Designing a minibinder against a nuclear transport factor 2 family protein

The target is a nuclear transport factor 2 family protein from Pseudomonadota.

Target sequence: MTDLIKADFGIRQCHARFADAVWRQDAASFAGCFAEHGEWKIAGMHFAGRGKIEEAFGQLVGRCTRVHLVTGLPMLAVEGVEVLGRSSMTEFAWMPDGTQAISIGMYHDRYVEEAGQWLFRERFWSFKYRGPIDLSAELAPTPDYGVFPERPAPDEQTYVRKA

Starting binder sequence: SEALEFQRVVLENRAKSGAKVMRSKLEAAIEDGDDVEEVYEEAKEILEDGLEGEKEMFEALADVSDDDIEEIDEEMLEELEERLEEVLEEVT

Every structure here, and every gain, loss or lack of change in binding, is computed rather than measured.

1. Problem: In the binder's first helix, Arg14 rests on target Met95 and forms a salt bridge with target Asp97, while Glu31 makes no lasting contact. Glu54, in its second helix, grazes target Met95. Do R14H, E31A and E54D together hurt or help binding? Solution: They help, the prediction says, and all three are carried forward. His14 hydrogen-bonds to target Asp97 and Thr99, and Asp54 forms a salt bridge with target Arg63, although binder Asn13 loses a hydrogen bond. The new polar pairings probably explain the gain, but no mutation is tested alone.

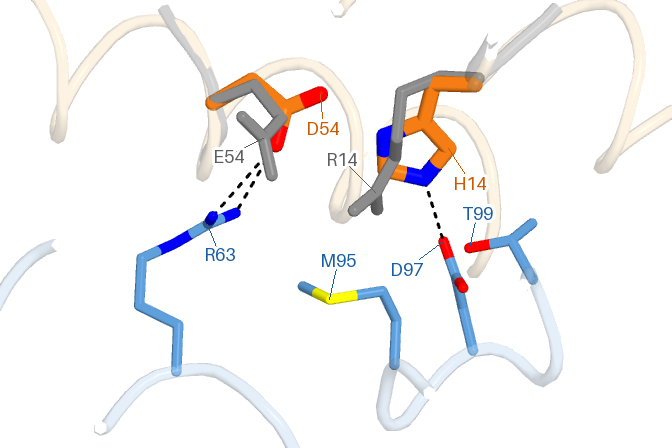
R14H and E54D, with old side chains in gray, new ones in orange, and target Arg63, Met95, Asp97 and Thr99 in blue. Here and below, any dashes link polar atoms that lie close in one sampled model; the text goes by what most predictions agree on, which may be fewer bonds.

2. Problem: Binder Val21 lies against target Gly98 and Thr99, binder Gly53 brushes target Arg63, and binder Met57 covers target Gln59, Leu60 and Arg63. With V21Y, G53Q and M57Y, is binding tightened or loosened? Solution: Greatly loosened, by the look of the prediction, so the best design so far stands. The mutant cannot be placed reliably on the target. Three larger side chains may overcrowd a close fit.

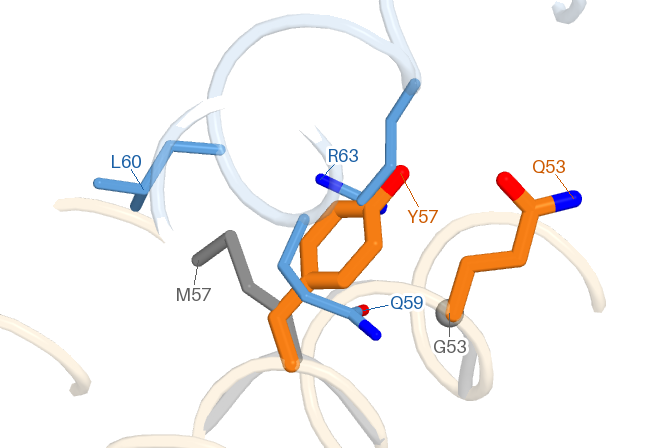
M57Y and G53Q laid onto the earlier design's pose, beside target Gln59, Leu60 and Arg63.

3. Problem: Binder Phe6 touches target Ala43 and Phe127, binder Asn13 meets target Gly131 and Pro132, and binder Asp54 pairs with target Arg63. Do F6Y, N13D and D54E make the binder bind better? Solution: No, it is predicted to bind worse. Tyr6 and Glu54 keep their predecessors' partners, and Asp13 gains a salt bridge with target Arg130. However, the Pro132 contact goes, as does binder His14's hydrogen bond to target Thr99. The new charge pair apparently cannot offset the combined costs.

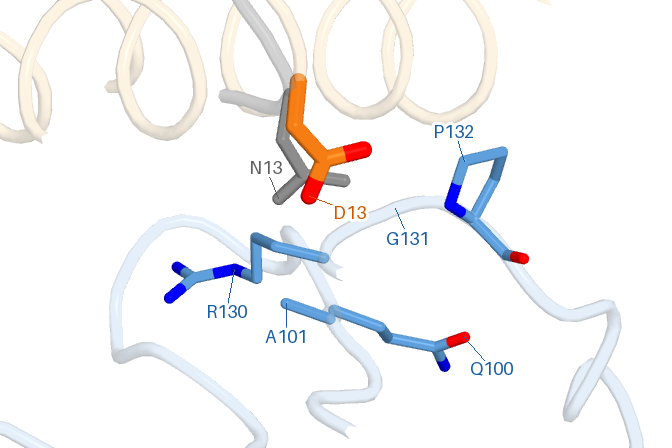
N13D among target Gln100, Arg130, Gly131 and Pro132.

4. Problem: Leu61, in the binder's second helix, nestles among target Phe47, Ala56, Gln59 and Leu60. How does the L61D mutant bind compared with the best design so far? Solution: It is predicted to bind far more weakly. Asp61 leaves those partners and touches only target Met45. This largely hydrophobic patch probably offers a short, charged side chain little in return for shedding its water.

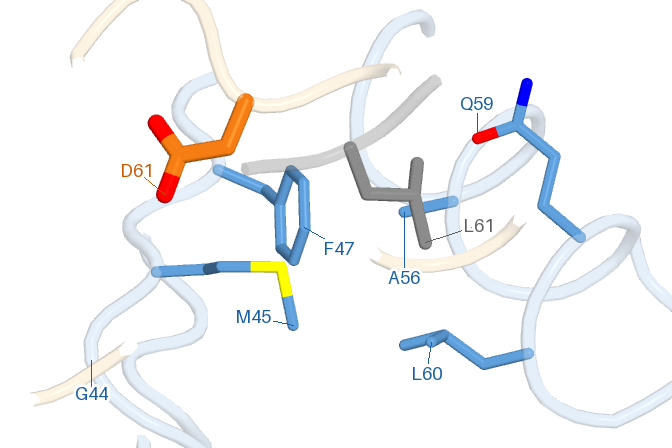
L61D with target Met45, Phe47, Ala56, Gln59 and Leu60.

5. Problem: In the binder's first helix, Ser17 touches target Thr99 and hydrogen-bonds to the backbone of target Gln100, while Val21 meets target Gly98 and Thr99. In your view, do S17K and V21P make the binder stick better? Solution: No, predicted binding is much worse. No trustworthy bound arrangement emerges. Proline may distort the helix, and lysine may be too long for serine's place, but their effects cannot be separated.

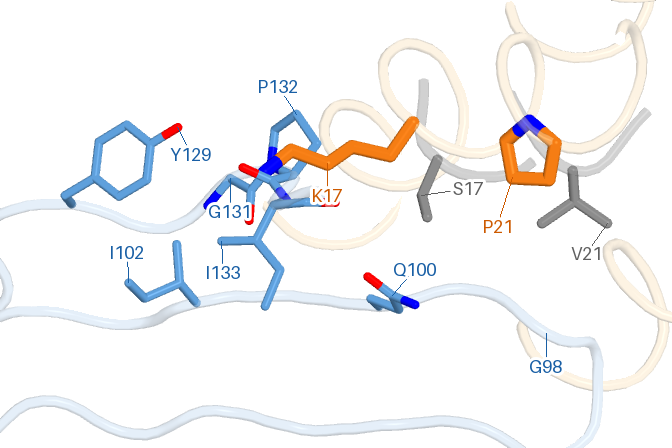
S17K and V21P laid onto the earlier design's pose, near target Gly98, Gln100 and Pro132.

6. Problem: Lys20, in the binder's first helix, only skims target Pro132 and Ile133. Does K20R hurt or help binding? Solution: Neither, according to the prediction, so lysine stays. Arg20 hydrogen-bonds to the backbone of target Ile133 and leans on target Asp134. These contacts may only just repay the cost of immobilizing a long, well-hydrated side chain.

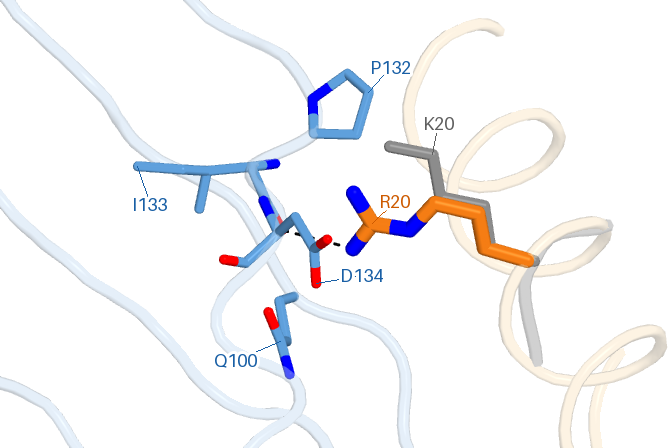
K20R beside target Pro132, Ile133 and Asp134.

7. Problem: Binder Val9 touches target Arg130, and binder Leu61 occupies the patch around target Phe47 and Leu60. With V9I and L61E, is binding tightened or loosened? Solution: Loosened, as modelled. Ile9 adds contact with target Phe127. Glu61 forms a salt bridge with target Lys52, but loses target Ala56 and Leu60 and approaches the like-charged target Glu55. Binder His14 also loses its contacts. Given L61D, the acid at position 61 is the likelier cause.

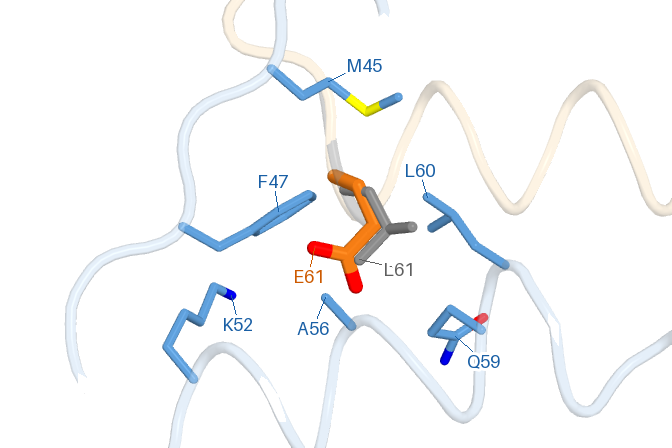
L61E with target Phe47, Lys52, Ala56, Gln59 and Leu60.

8. Problem: Binder Glu2 lies against target Ala43 and Gly44. Binder Lys20 skims target Pro132 and Ile133, and binder Gly50 just reaches target Arg63 and Asp97. Do E2L, K20L and G50A improve binding? Solution: No, computed binding goes down. The replacements find no new partners. Binder His14 lets go of target Asp97 and Thr99, which may matter, though its neighbors gain contacts. The contacts do not single out one mutation.

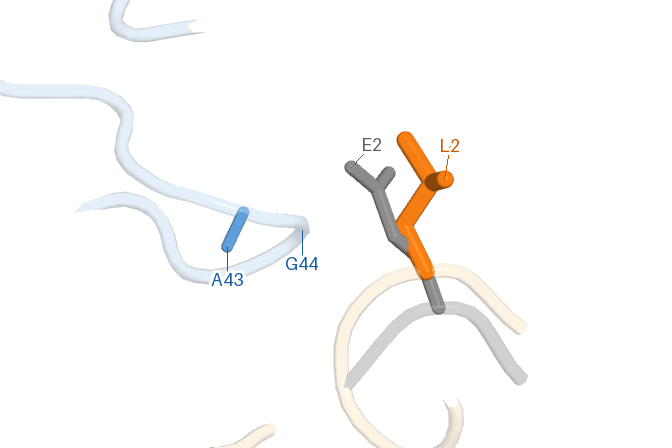
E2L beside target Ala43 and Gly44.

9. Problem: Asp73, in the binder's third helix, has no consistent contact with the target. How does the D73T mutant bind compared with the best design so far? Solution: It is predicted to bind about as well, and the mutation is not kept. Thr73 also stays clear of the target, which probably explains why removing the charge matters so little.

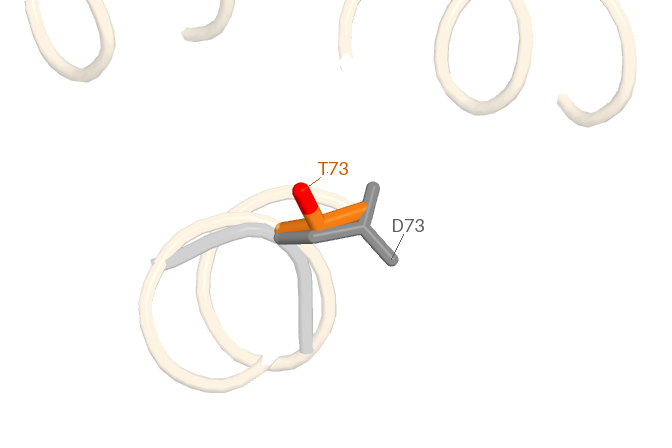
D73T, with no target residue close enough to draw.

10. Problem: Binder Lys20 grazes target Pro132 and Ile133, while binder Leu61 contacts target Phe47, Ala56, Gln59 and Leu60. Would you expect K20V and L61Y to make the binder stick better? Solution: No, they make predicted binding worse. Val20 has no stable contact, and Tyr61 picks up target Met45 but gives up Ala56 and Leu60. Binder His14 disengages too. A broad ring may fit this patch less well than leucine, although K20V could share the blame.

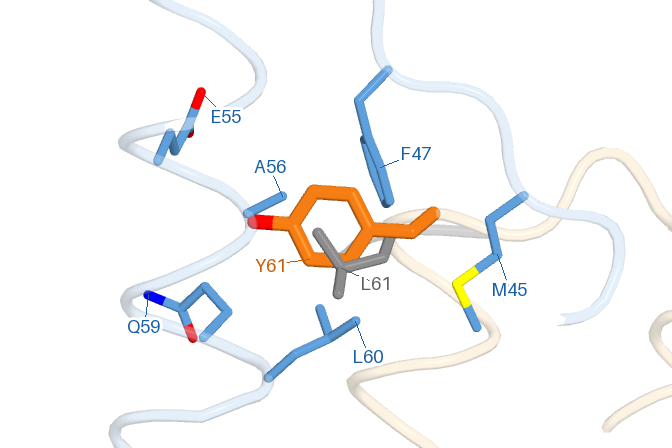
L61Y among target Met45, Phe47, Ala56, Gln59 and Leu60.

11. Problem: Ala62, in the loop after the binder's second helix, rests on target Met45. Does A62K hurt or help binding? Solution: It hurts predicted binding. Lys62 finds no lasting partner, and although its neighbors gain contacts, binder Leu47 parts from target Asp97. A small nonpolar side chain seems better suited to the methionine than a long, charged one.

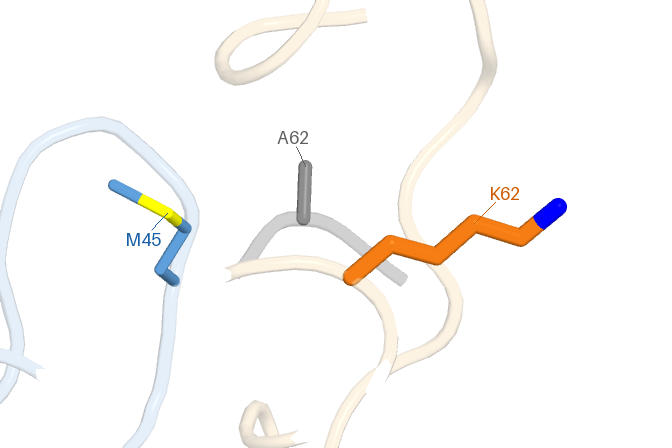
A62K beside target Met45.

12. Problem: Val9, in the binder's first helix, touches target Arg130. With V9I alone, is binding tightened or loosened? Solution: Seemingly neither in the prediction, so valine stays. Ile9 also reaches target Phe127, so the extra carbon appears tolerated without being useful. This points to L61E as the damaging mutation in mutant 7.

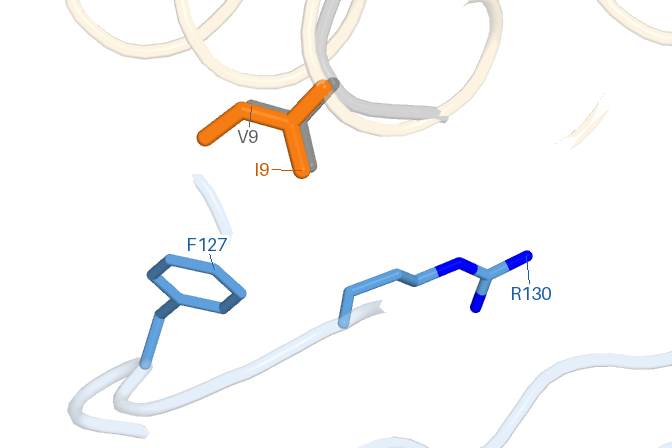
V9I with target Phe127 and Arg130.

13. Problem: Val10, in the binder's first helix, hardly reaches target Arg130. Does V10Y make the binder bind better? Solution: Yes, predicted binding goes up, and V10Y joins the best design so far. Tyr10 lies against Arg130 and hydrogen-bonds to target Arg63. Binder Phe6, Asn13 and Lys16 gain contacts, though His14 loses its hydrogen bond to target Thr99. Tyrosine probably suits this spot because its ring can cover one arginine while its hydroxyl reaches the other.

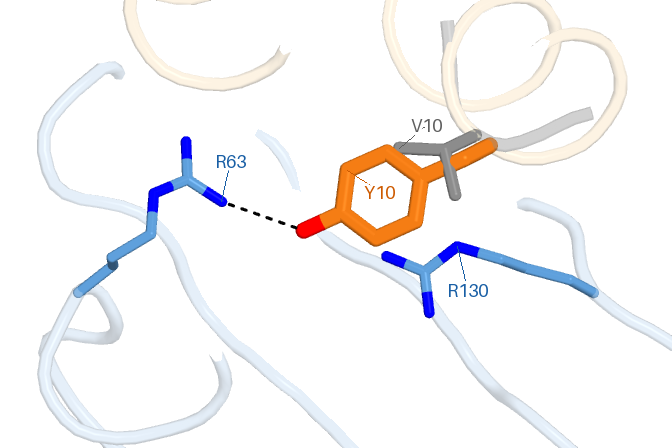
V10Y with target Arg63 and Arg130.

14. Problem: Binder Asn13 hydrogen-bonds to the backbone of target Gln100 and touches target Ala101, Gly131 and Pro132. Binder Lys20 still skims target Pro132 and Ile133. How does the mutant with N13S and K20I compare with the best design so far? Solution: It is predicted to bind more tightly, and both mutations are kept. Ser13 sits against target Arg130 and Gly131, while binder Ile20 and Ser17 meet Pro132. Binder His14 regains its hydrogen bond to target Thr99, and the backbone of binder Gly53 bonds to target Arg63. A smaller residue at 13 and a nonpolar one at 20 may together seat the helix better.

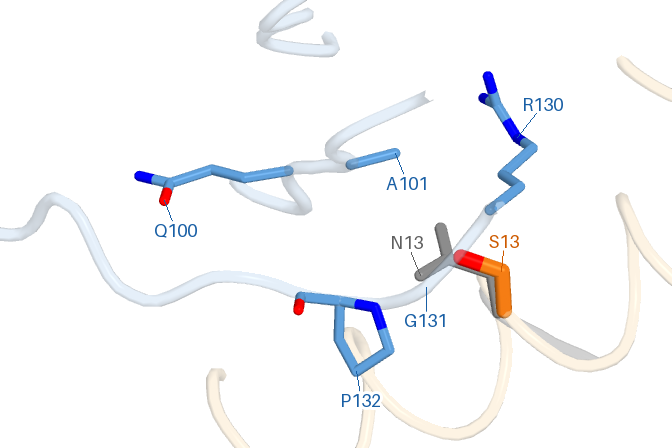
N13S among target Gln100, Ala101, Arg130, Gly131 and Pro132.

15. Problem: Gly50, in the binder's second helix, lightly touches target Arg63 and Asp97. Do you think G50K makes the binder stick better? Solution: No, it worsens predicted binding. Lys50 reaches target Met95 but brings a positive charge close to Arg63. Binder Tyr10 and His14 lose their hydrogen bonds to the target, suggesting that repulsion and added bulk disturb this polar cluster.

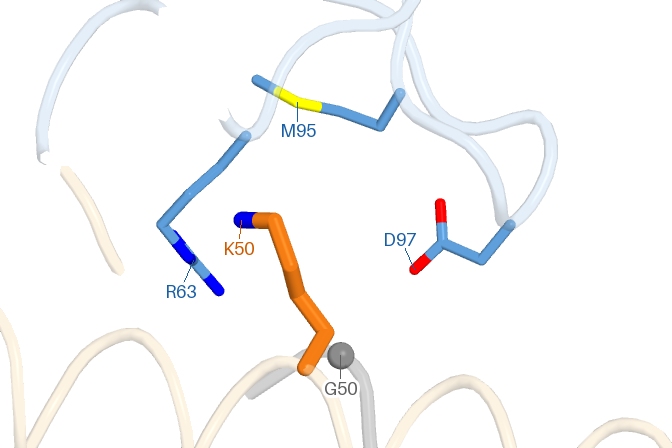
G50K near target Arg63, Met95 and Asp97.

16. Problem: Binder Glu2 touches target Ala43 and Gly44, hydrogen-bonding to the latter's backbone. Binder Tyr10 spans target Arg63 and Arg130, and binder Leu61 fills the patch around target Phe47. Do E2K, Y10D and L61I hurt or help? Solution: They hurt, as computed. Lys2 makes only faint contact, Asp10 trades the Arg63 hydrogen bond for a salt bridge with Arg130, and Ile61 exchanges target Ala56 for Met45. Any of these could contribute.

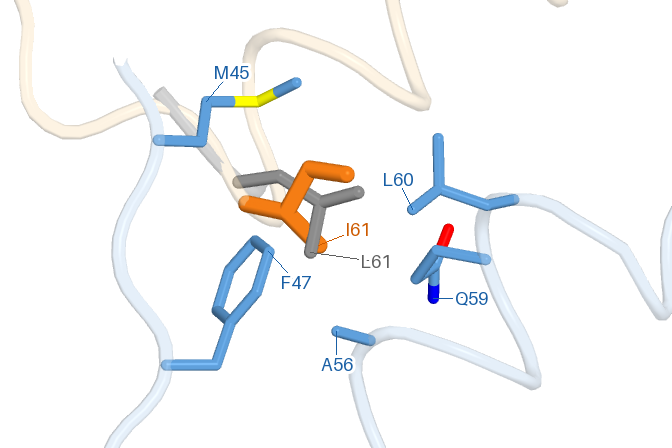
L61I with target Met45, Phe47, Ala56, Gln59 and Leu60.

17. Problem: Binder Phe6 contacts target Ala43 and Phe127, binder Val9 now touches Phe127 too, and binder Tyr10 links target Arg63 and Arg130. With F6N, V9Y and Y10F, is binding tightened or loosened? Solution: Loosened, judging by the prediction. Tyr9 hydrogen-bonds to the backbone of Arg130, and both new rings lie against Phe127 and Arg130. But Asn6 loses Phe127, Phe10 lacks the hydroxyl for Arg63, and binder Glu2 loses its hydrogen bond to target Gly44. The new packing apparently fails to make up for these losses.

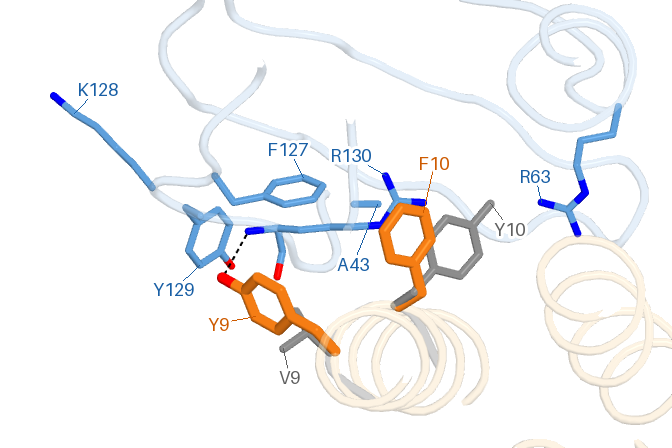
V9Y and Y10F with target Ala43, Arg63, Phe127 and Arg130.

18. Problem: In the binder's second helix, Leu47 rests on target Asp97, and Gly50 brushes target Arg63 and Asp97. Do L47K and G50W make the binder bind better? Solution: No, it is predicted to bind far worse. Lys47 forms a salt bridge with Asp97 and a hydrogen bond with target Thr99, while Trp50 contacts target Arg63, Met95 and Pro96. Yet binder Glu2, Tyr10 and His14 each lose a hydrogen bond. As with G50K, bulk at position 50 may displace better interactions, though L47K could also contribute.

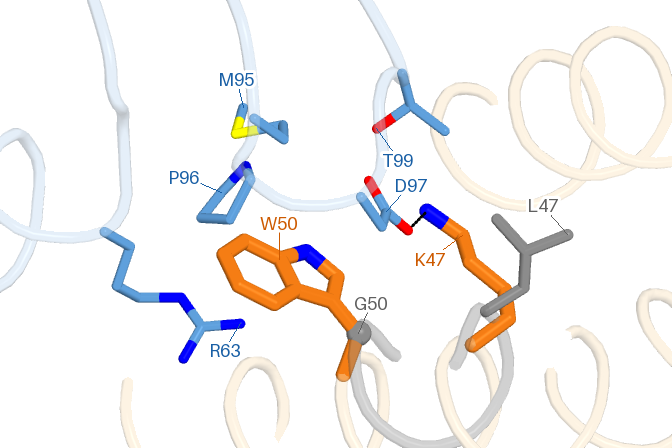
G50W and L47K with target Arg63, Met95, Pro96, Asp97 and Thr99.

The best design overall is mutant 14, which carries V10Y, N13S, R14H, K20I, E31A and E54D. It is predicted to bind far better than the starting design, and its interface is modelled with confidence.

Final binder sequence: SEALEFQRVYLESHAKSGAIVMRSKLEAAIADGDDVEEVYEEAKEILEDGLEGDKEMFEALADVSDDDIEEIDEEMLEELEERLEEVLEEVT

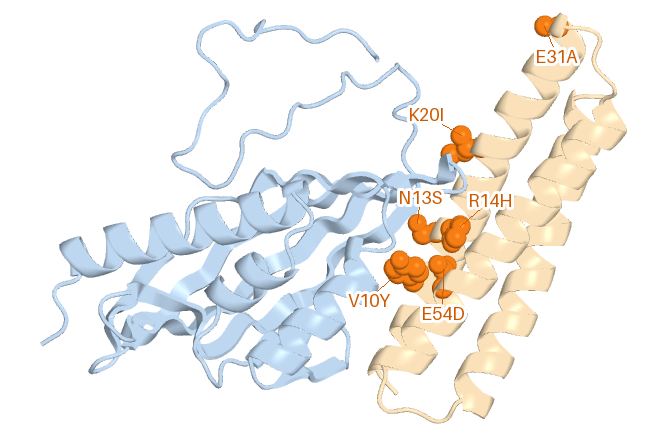
The whole final complex, with the target in pale blue, the binder in pale orange, and side chains that differ from the start as orange spheres.

For this target, the predictions favor two binder helices that combine nonpolar packing with a polar cluster around target Arg63, Asp97 and Thr99. On the first helix, the clearest preference is tyrosine at 10, spanning target Arg130 and Arg63. Small Ser13, hydrogen-bonding His14 and nonpolar Ile20 are favored too, though only tested alongside other mutations. The predictions also support keeping binder Phe6 against target Phe127, and compact binder Ser17 and Val21 along the target strand from Gly98 to Gln100.

On the second helix and its following loop, they favor leucine at 61 for the patch around target Phe47 and Leu60, alanine at 62 against target Met45, and glycine at 50. Binder Gly53, Asp54 and Met57 complete the contacts around target Arg63. They disfavor an acid at 61, lysine at 62, bulk at 50, and combinations that crowd positions 17, 21, 53 and 57 or put proline in the first helix. A new salt bridge is no guarantee of better predicted binding, especially when existing packing or hydrogen bonds are lost along the way.